# A helical minibinder against a multiubiquitin domain-containing protein

Target, a multiubiquitin domain-containing protein from an unclassified Mesorhizobium: MPNPNYVIEFNGERLQVDQPELSGAQIRALFGVEPSWNLVLEAKGAEPDVLLSDDQVVSLERPVRIFSMPPAMFGVE

Starting design, an 84-residue minibinder: PSDKEIEKLIDDFLDDAKEVQKIVREAKRRNPGGELSDNDKKKVRRLIRSARDLAAILENTKNKELRKYLMFARFVQRYLFKFL

Predicted starting complex, target first:
Amino acid sequence: MPNPNYVIEFNGERLQVDQPELSGAQIRALFGVEPSWNLVLEAKGAEPDVLLSDDQVVSLERPVRIFSMPPAMFGVE
Amino acid sequence: PSDKEIEKLIDDFLDDAKEVQKIVREAKRRNPGGELSDNDKKKVRRLIRSARDLAAILENTKNKELRKYLMFARFVQRYLFKFL
Repeated sequence: MPNPNYVIEFNGERLQVDQPELSGAQIRALFGVEPSWNLVLEAKGAEPDVLLSDDQVVSLERPVRIFSMPPAMFGVE
Repeated sequence: PSDKEIEKLIDDFLDDAKEVQKIVREAKRRNPGGELSDNDKKKVRRLIRSARDLAAILENTKNKELRKYLMFARFVQRYLFKFL
């Protein structure tokens, strides 16, 4: 089995991890995200960006881009 | 601009964004799927312009606490444009 090398990008910062998936809670802990800020999974093309909950598991089999935003702001209704 | 000046611009932008958020929420409640009024569209366009200007400034700062607002400013432009 090869040594998998998964990539996650957060607010423009790239990090390599050896896990094929991470939960929203794990991502928060990894990047030290303020508890009140929301995580958003950046969508491809014309698809809408998706609010990432703490329970949600994100596959890293393909590179992902995530950013943070202030609480109770646009796109989270 | 200095970090203090950028902080002021961010604070002003966040205040404006909260106001525009209220406008959009109220308009959707009153007329789901309808277009914003012309006056409300002007306020949305003004915030989009402010977000664009702020993002340009943030692209040139190295302060991580300020740069986190770069991605948010870009998101605001993307999100609000669909109401015009």

The site centred on target Phe67 and Met69 in a strand and Pro70, Met73 and Phe74 in a loop, with Glu13, Glu34, Trp37 and Asp49 around them. The binder's third helix supplied most contacts, and its first helix reached the loop. All structures and binding effects described here are computational predictions, not measurements.

## The third helix and the target's strands

Trial 1 changed Lys64 to Arg, Met71 to Ile and Tyr79 to Thr, making predicted binding far worse. The original residues had, respectively, formed a salt bridge with target Glu13, lain against target Asn11 and Phe67, and covered target Phe74 and Gly75. No reliable complex emerged, so the responsible substitution remained unknown.

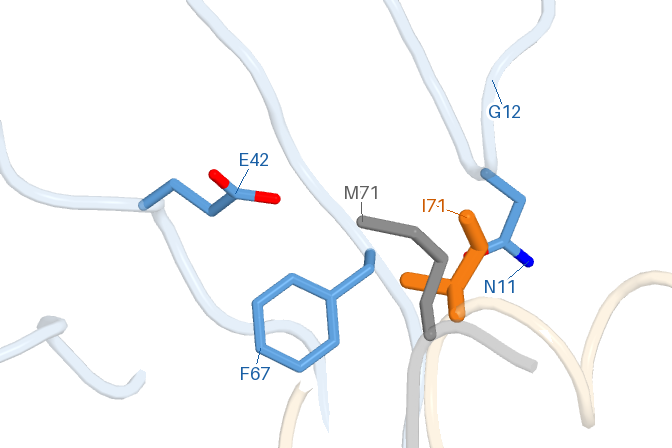
Met71 to Ile near target Asn11 and Phe67, with the old side chain gray, the new one orange and target residues blue. Dashes in these pictures mark polar contacts in a single prediction; the description keeps to bonds found in a majority of the models.

Trial 2, Lys64 to Gln with Phe75 to Ile, was predicted to bind far worse than the starting design. Its placement was uncertain, but Gln lacked the charge that had paired with target Glu13, and Ile lacked the ring that had met target Phe67, Met69 and Phe74.

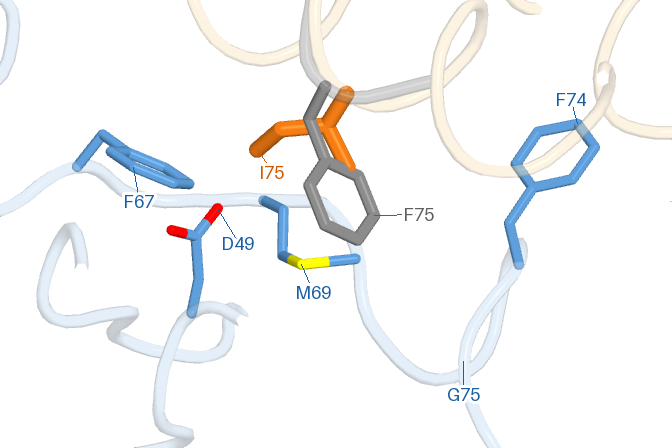
Phe75 to Ile near target Phe67, Met69 and Phe74.

In trial 3, Lys18 to Arg, Met71 to Gly and Arg74 to Leu were together beneficial for predicted binding, and all were carried forward. Binder Arg18 kept the contact with target Met73. Gly71 only grazed target Phe67, while Leu74 settled against that ring, which Arg had not steadily reached. This new hydrophobic contact may have helped, although the binder's Lys64 salt bridge disappeared.

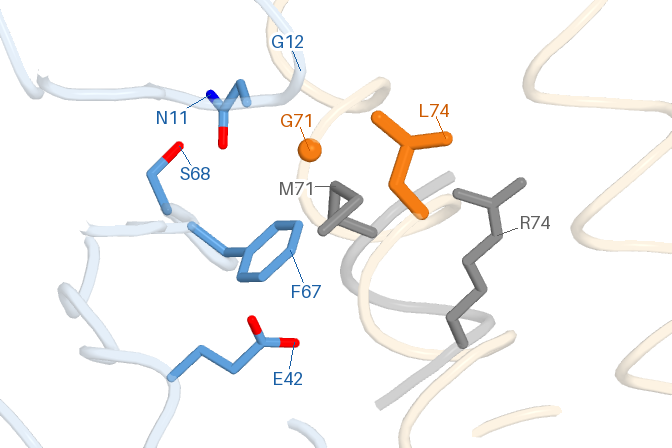
Met71 to Gly and Arg74 to Leu near target Asn11 and Phe67.

## The loop around target Phe74

With Arg25 to Val and Leu80 to Ile, trial 4 lost predicted strength against the best design so far. Neither residue at binder position 25 held a target contact. Leu80 had rested against target Phe74, whereas Ile only brushed it, suggesting that even an isomer could fit differently.

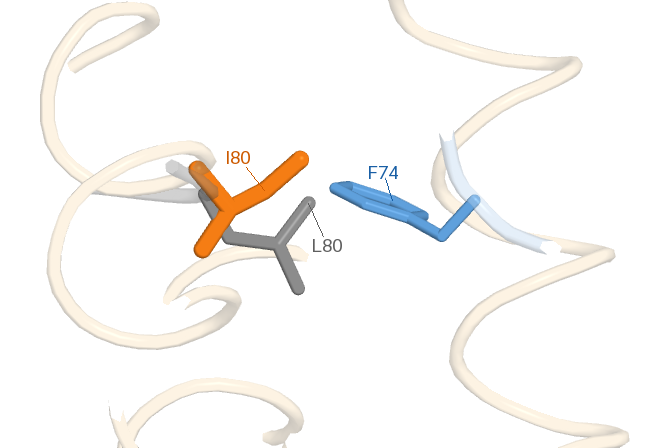
Leu80 to Ile beside target Phe74.

Gln21 to Glu and Glu65 to Lys made the binder a worse predicted partner in trial 5. Binder Glu21 added contact with target Met73 and a hydrogen bond to the target's Phe74 backbone, while Lys65 removed a like-charge encounter with target Glu34. These apparently favorable changes did not explain the result.

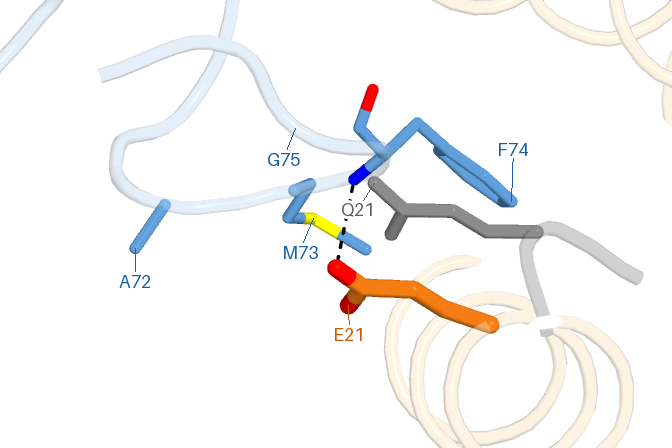
Gln21 to Glu beside target Met73 and Phe74.

## Along the third helix

Trial 6 combined Ala17 to Val, Tyr69 to Trp and Phe75 to Ile, and was computed to bind worse than the best design so far. Binder Val17 and Trp69 retained their predecessors' partners. Ile75 kept target Met69 but lost Val40 and Phe67, probably because its short, branched side chain spanned less surface.

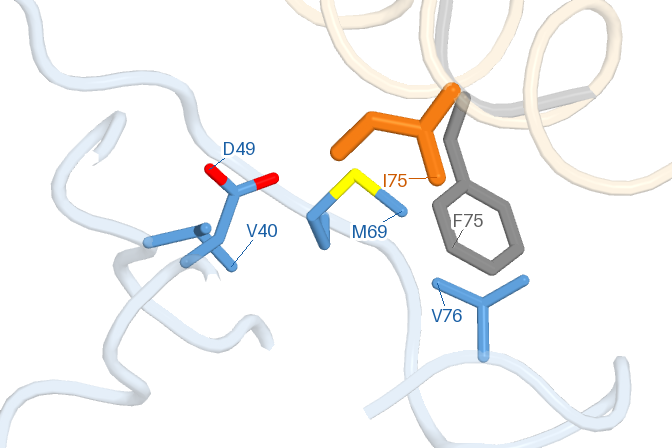
Phe75 to Ile near target Val40 and Met69, with the old binder laid onto the new pose.

Trial 7's Leu47 to Trp, Arg67 to His and Leu74 to Val were strongly detrimental to modelled binding. No dependable pose was found. Binder Leu47, in the second helix, had only skimmed target Phe74. Mostly neutral His could hardly replace Arg's salt bridge to target Glu13, and Val may have fallen short of target Phe67.

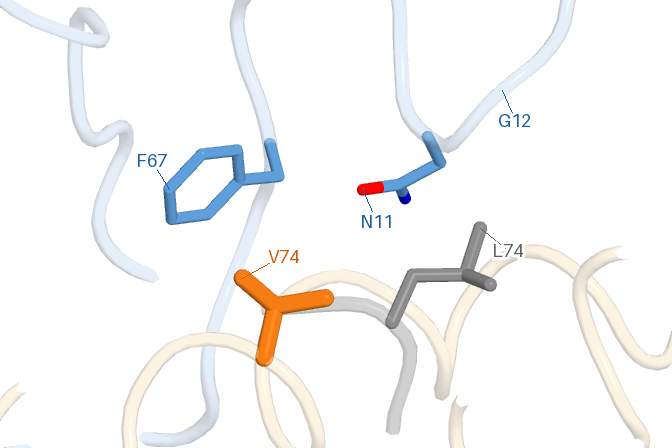
Leu74 to Val near target Asn11 and Phe67.

The Leu14 to Trp and Phe75 to Met variant of trial 8 kept roughly the same predicted strength and was not adopted. Binder position 14 exchanged target Met73 for Pro70. Met75 retained target Phe67 and Met69 and traded Val40 for Asp49, suggesting that a long, flexible side chain could stand in for the ring.

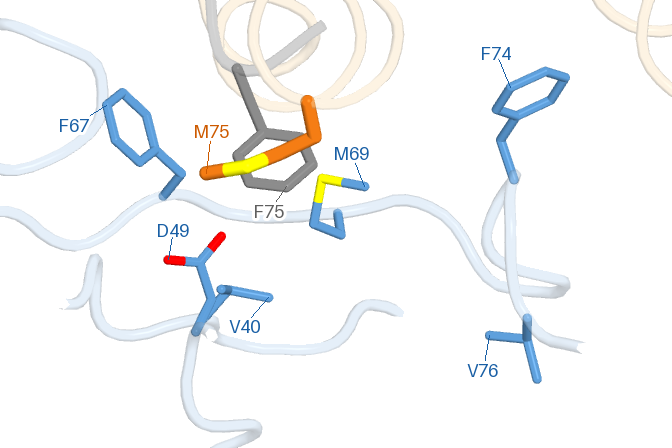
Phe75 to Met among target Val40, Asp49, Phe67 and Met69.

In trial 9, Tyr69 to Ile and Arg78 to Lys made predicted binding far worse. Binder Ile69 kept target Trp37 but lost Pro70. Lys78 preserved the salt bridges to target Glu42 and Asp49, yet no longer packed against Glu42 or Phe67. Charge alone apparently could not replace the flat surfaces of Tyr and Arg.

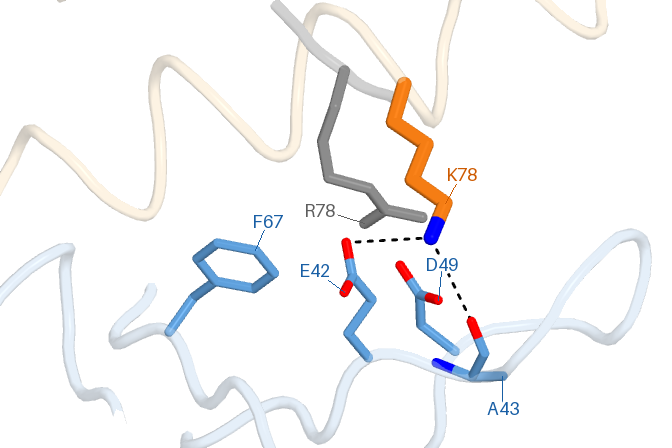
Arg78 to Lys near target Glu42, Asp49 and Phe67.

Against the best design so far, trial 10's Arg67 to Ile and Phe72 to Trp were expected to bind worse. Binder Ile67 gave up the salt bridge to target Glu13 and scarcely reached Asn11. Trp72 retained target Met69, Pro70 and Met73 but lost Phe74, so the larger ring brought no wider coverage.

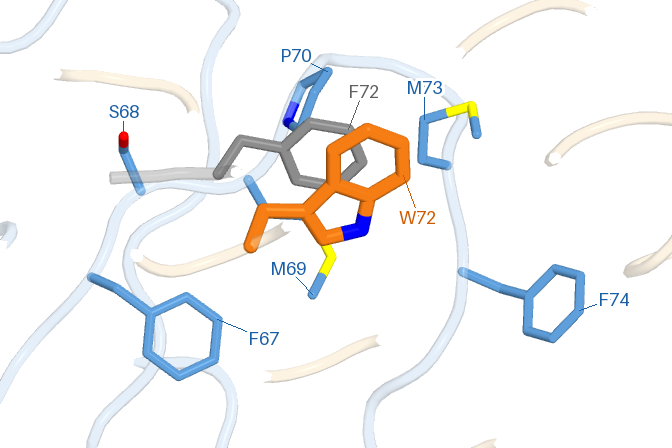
Phe72 to Trp among target Met69, Pro70, Met73 and Phe74.

Gly71 to Tyr and Leu74 to Phe were about neutral for predicted binding in trial 11 and were not kept. Binder Tyr71 lay against target Asn11, Gly12 and Phe67, while the neighboring substitution forfeited Leu's contact with target Phe67. Gain and loss may have cancelled, and binder position 71 evidently had room for a ring.

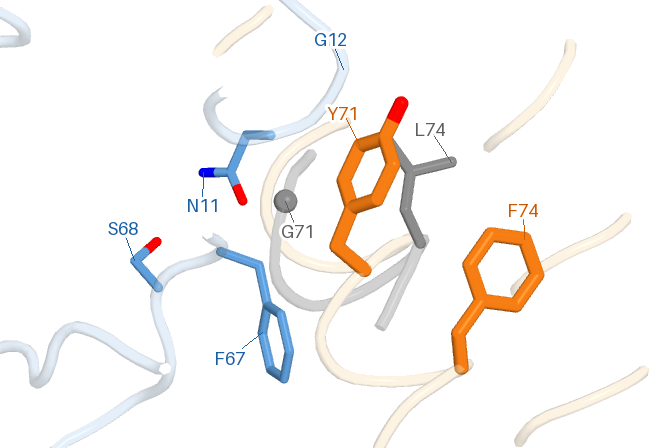
Gly71 to Tyr and Leu74 to Phe near target Asn11, Gly12 and Phe67.

Trial 12, with Tyr69 to Lys, Leu74 to Met and Phe75 to Met, lost much predicted strength. It yielded no trustworthy complex. Since binder Met75 had been tolerated in trial 8, suspicion fell on the other substitutions, particularly the removal of the ring against target Trp37 and Pro70.

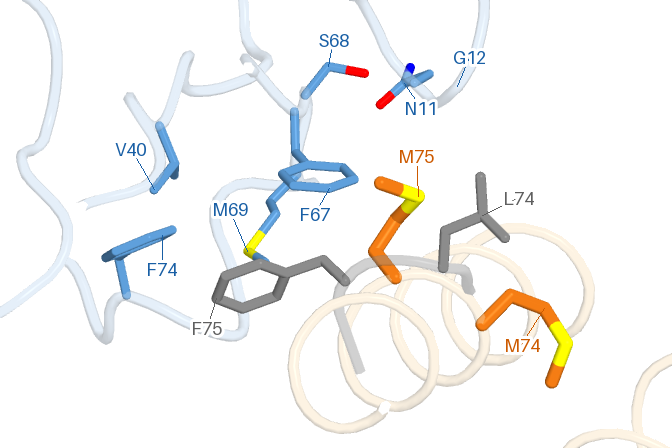
Phe75 to Met and Leu74 to Met near target Val40, Phe67 and Met69.

Arg67 to Lys and Gln77 to Arg made the modelled binding worse in trial 13. Binder position 77 had no lasting target contact either way. Lys67 remained positive but hardly reached target Glu13, suggesting that the salt bridge depended on Arg's longer reach and broad guanidinium group.

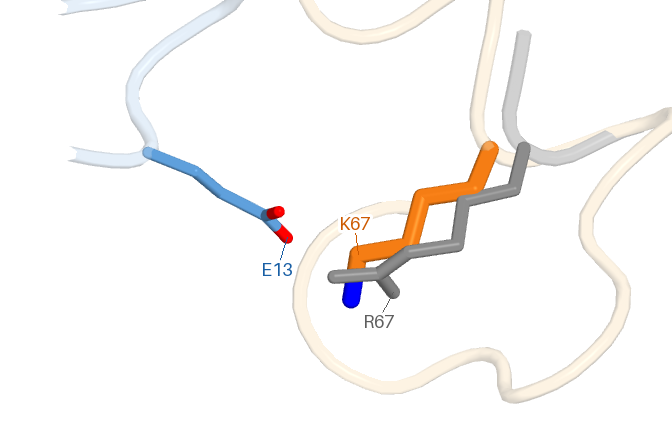
Arg67 to Lys beside target Glu13.

## Around target Asp49 and Phe67, and farther out

Trial 14, Gln21 to Ala with Phe75 to Tyr, was predicted to bind far better than the best design so far, and both substitutions were retained. Binder Ala21 still touched target Phe74. Tyr75 kept target Val40, Phe67 and Met69 and added a hydrogen bond to Asp49, which lost its salt bridge with binder Arg78. The hydroxyl plausibly suited this boundary between greasy and charged surfaces, though Ala21 may have contributed.

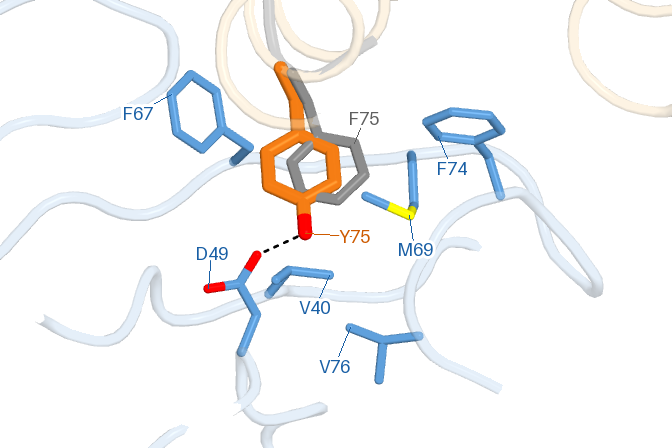
Phe75 to Tyr among target Val40, Asp49, Phe67 and Met69.

In trial 15, Arg25 to Tyr and Tyr75 to Ile were highly detrimental to computed binding. Binder position 25 still had no steady partner. Ile75 held target Val40 and Phe67 but lost Met69 and the hydrogen bond to Asp49. The returning salt bridge from binder Arg78 to Asp49 apparently could not compensate.

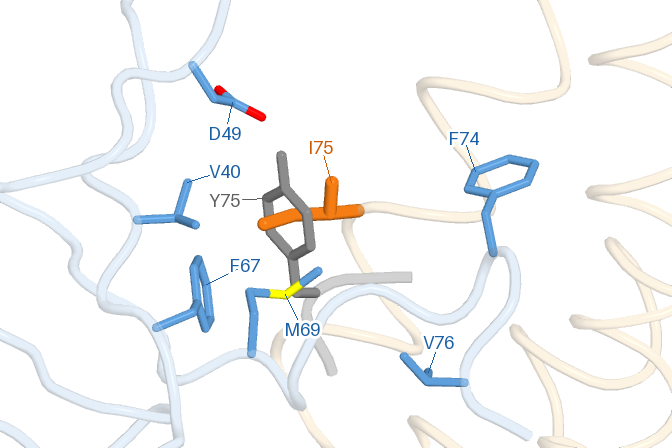
Tyr75 to Ile among target Val40, Asp49, Phe67 and Met69.

The Val44 to Ala and Leu66 to Ile variant of trial 16 gained predicted strength and became the best design so far. These binder positions, in the second and third helices, made no regular target contact before or after, so the contacts offered no explanation.

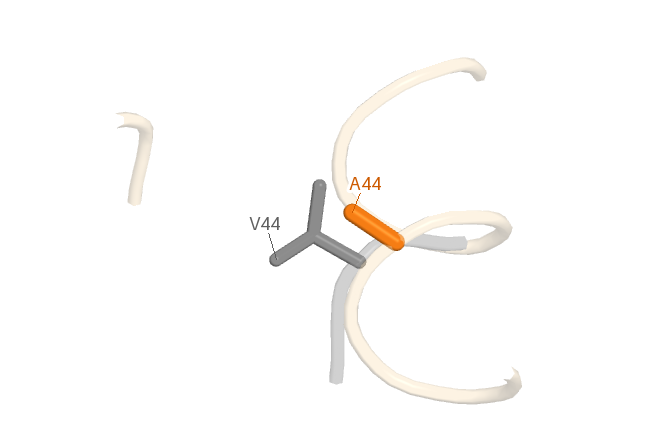
Val44 to Ala, with no target residue close enough to be drawn.

Gly71 to Val and Phe72 to Gln made predicted binding far worse in trial 17. No convincing pose remained. Binder Phe72 had contacted target Met69, Pro70, Met73 and Phe74, a surface ill suited to polar Gln, and its backbone had hydrogen-bonded to that of target Ser68. Val71, beta-branched like the earlier Ile71, may also have strained the helix.

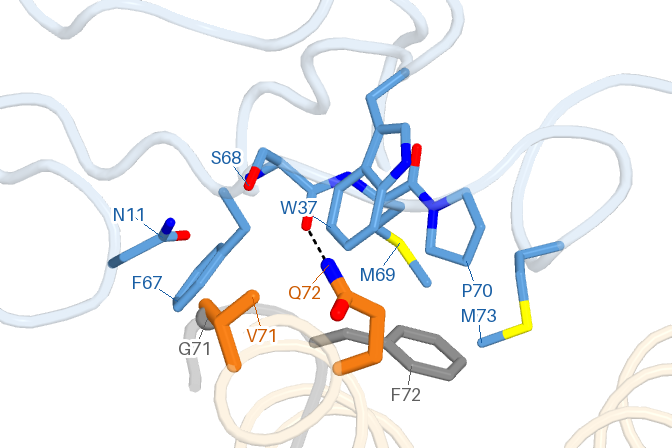
Phe72 to Gln and Gly71 to Val near target Phe67, Ser68, Met69 and Pro70.

Trial 18 combined Arg18 to Ala, Tyr75 to Arg and Arg78 to Tyr, and was expected to bind far worse than the best design so far. Binder Ala18 almost lost target Met73. Arg75 formed salt bridges with target Glu42 and Asp49 but left Val40, while Tyr78 kept none of Arg's contacts with target Glu42, Arg65 and Phe67. The new charge pairs seemingly could not offset the lost packing.

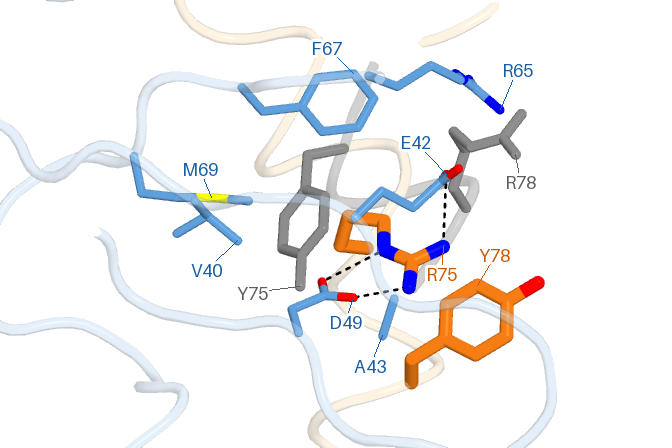
Tyr75 to Arg and Arg78 to Tyr near target Glu42, Asp49, Arg65 and Phe67.

## The whole interface

The best design overall came from trial 16 and was predicted to bind far better than the start, with a confidently modelled interface. It carried Lys18 to Arg, Gln21 to Ala, Val44 to Ala, Leu66 to Ile, Met71 to Gly, Arg74 to Leu and Phe75 to Tyr.

Final design: PSDKEIEKLIDDFLDDAREVAKIVREAKRRNPGGELSDNDKKKARRLIRSARDLAAILENTKNKEIRKYLGFALYVQRYLFKFL

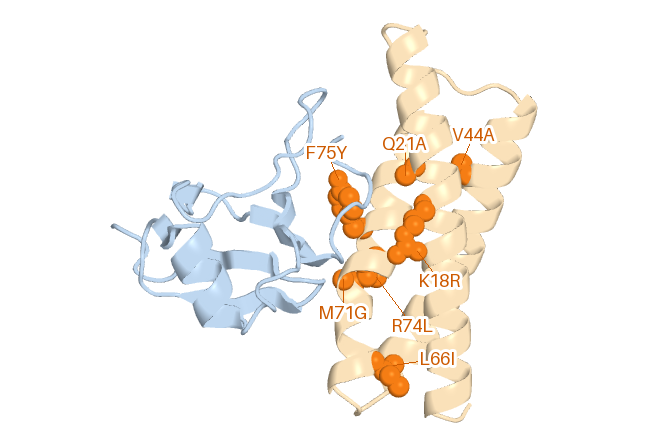
The final complex, with the target pale blue, the binder pale orange and side chains differing from the start as orange spheres.

Because substitutions always came in groups, each preference remained an inference. The predictions favored a hydrophobic, largely aromatic face on the third helix: binder Tyr69 against target Trp37 and Pro70, Phe72 against target Met69 and the following loop, and Leu74 against target Phe67. Binder Tyr75 combined packing with a hydrogen bond to target Asp49. Binder Ala21, Val76, Tyr79 and Leu80 surrounded target Phe74, while Leu14 and Arg18 met target Met73.

At the rim, the predictions favored positive side chains: binder Arg67 for target Glu13, Lys68 for target Glu34, Arg78 for target Glu42 and Lys82 for target Asp49. They weighed against replacing binder Arg67 or Arg78, even with Lys, removing the rings at binder positions 69 and 72, and placing beta-branched residues at binder positions 71, 74, 75 or 80.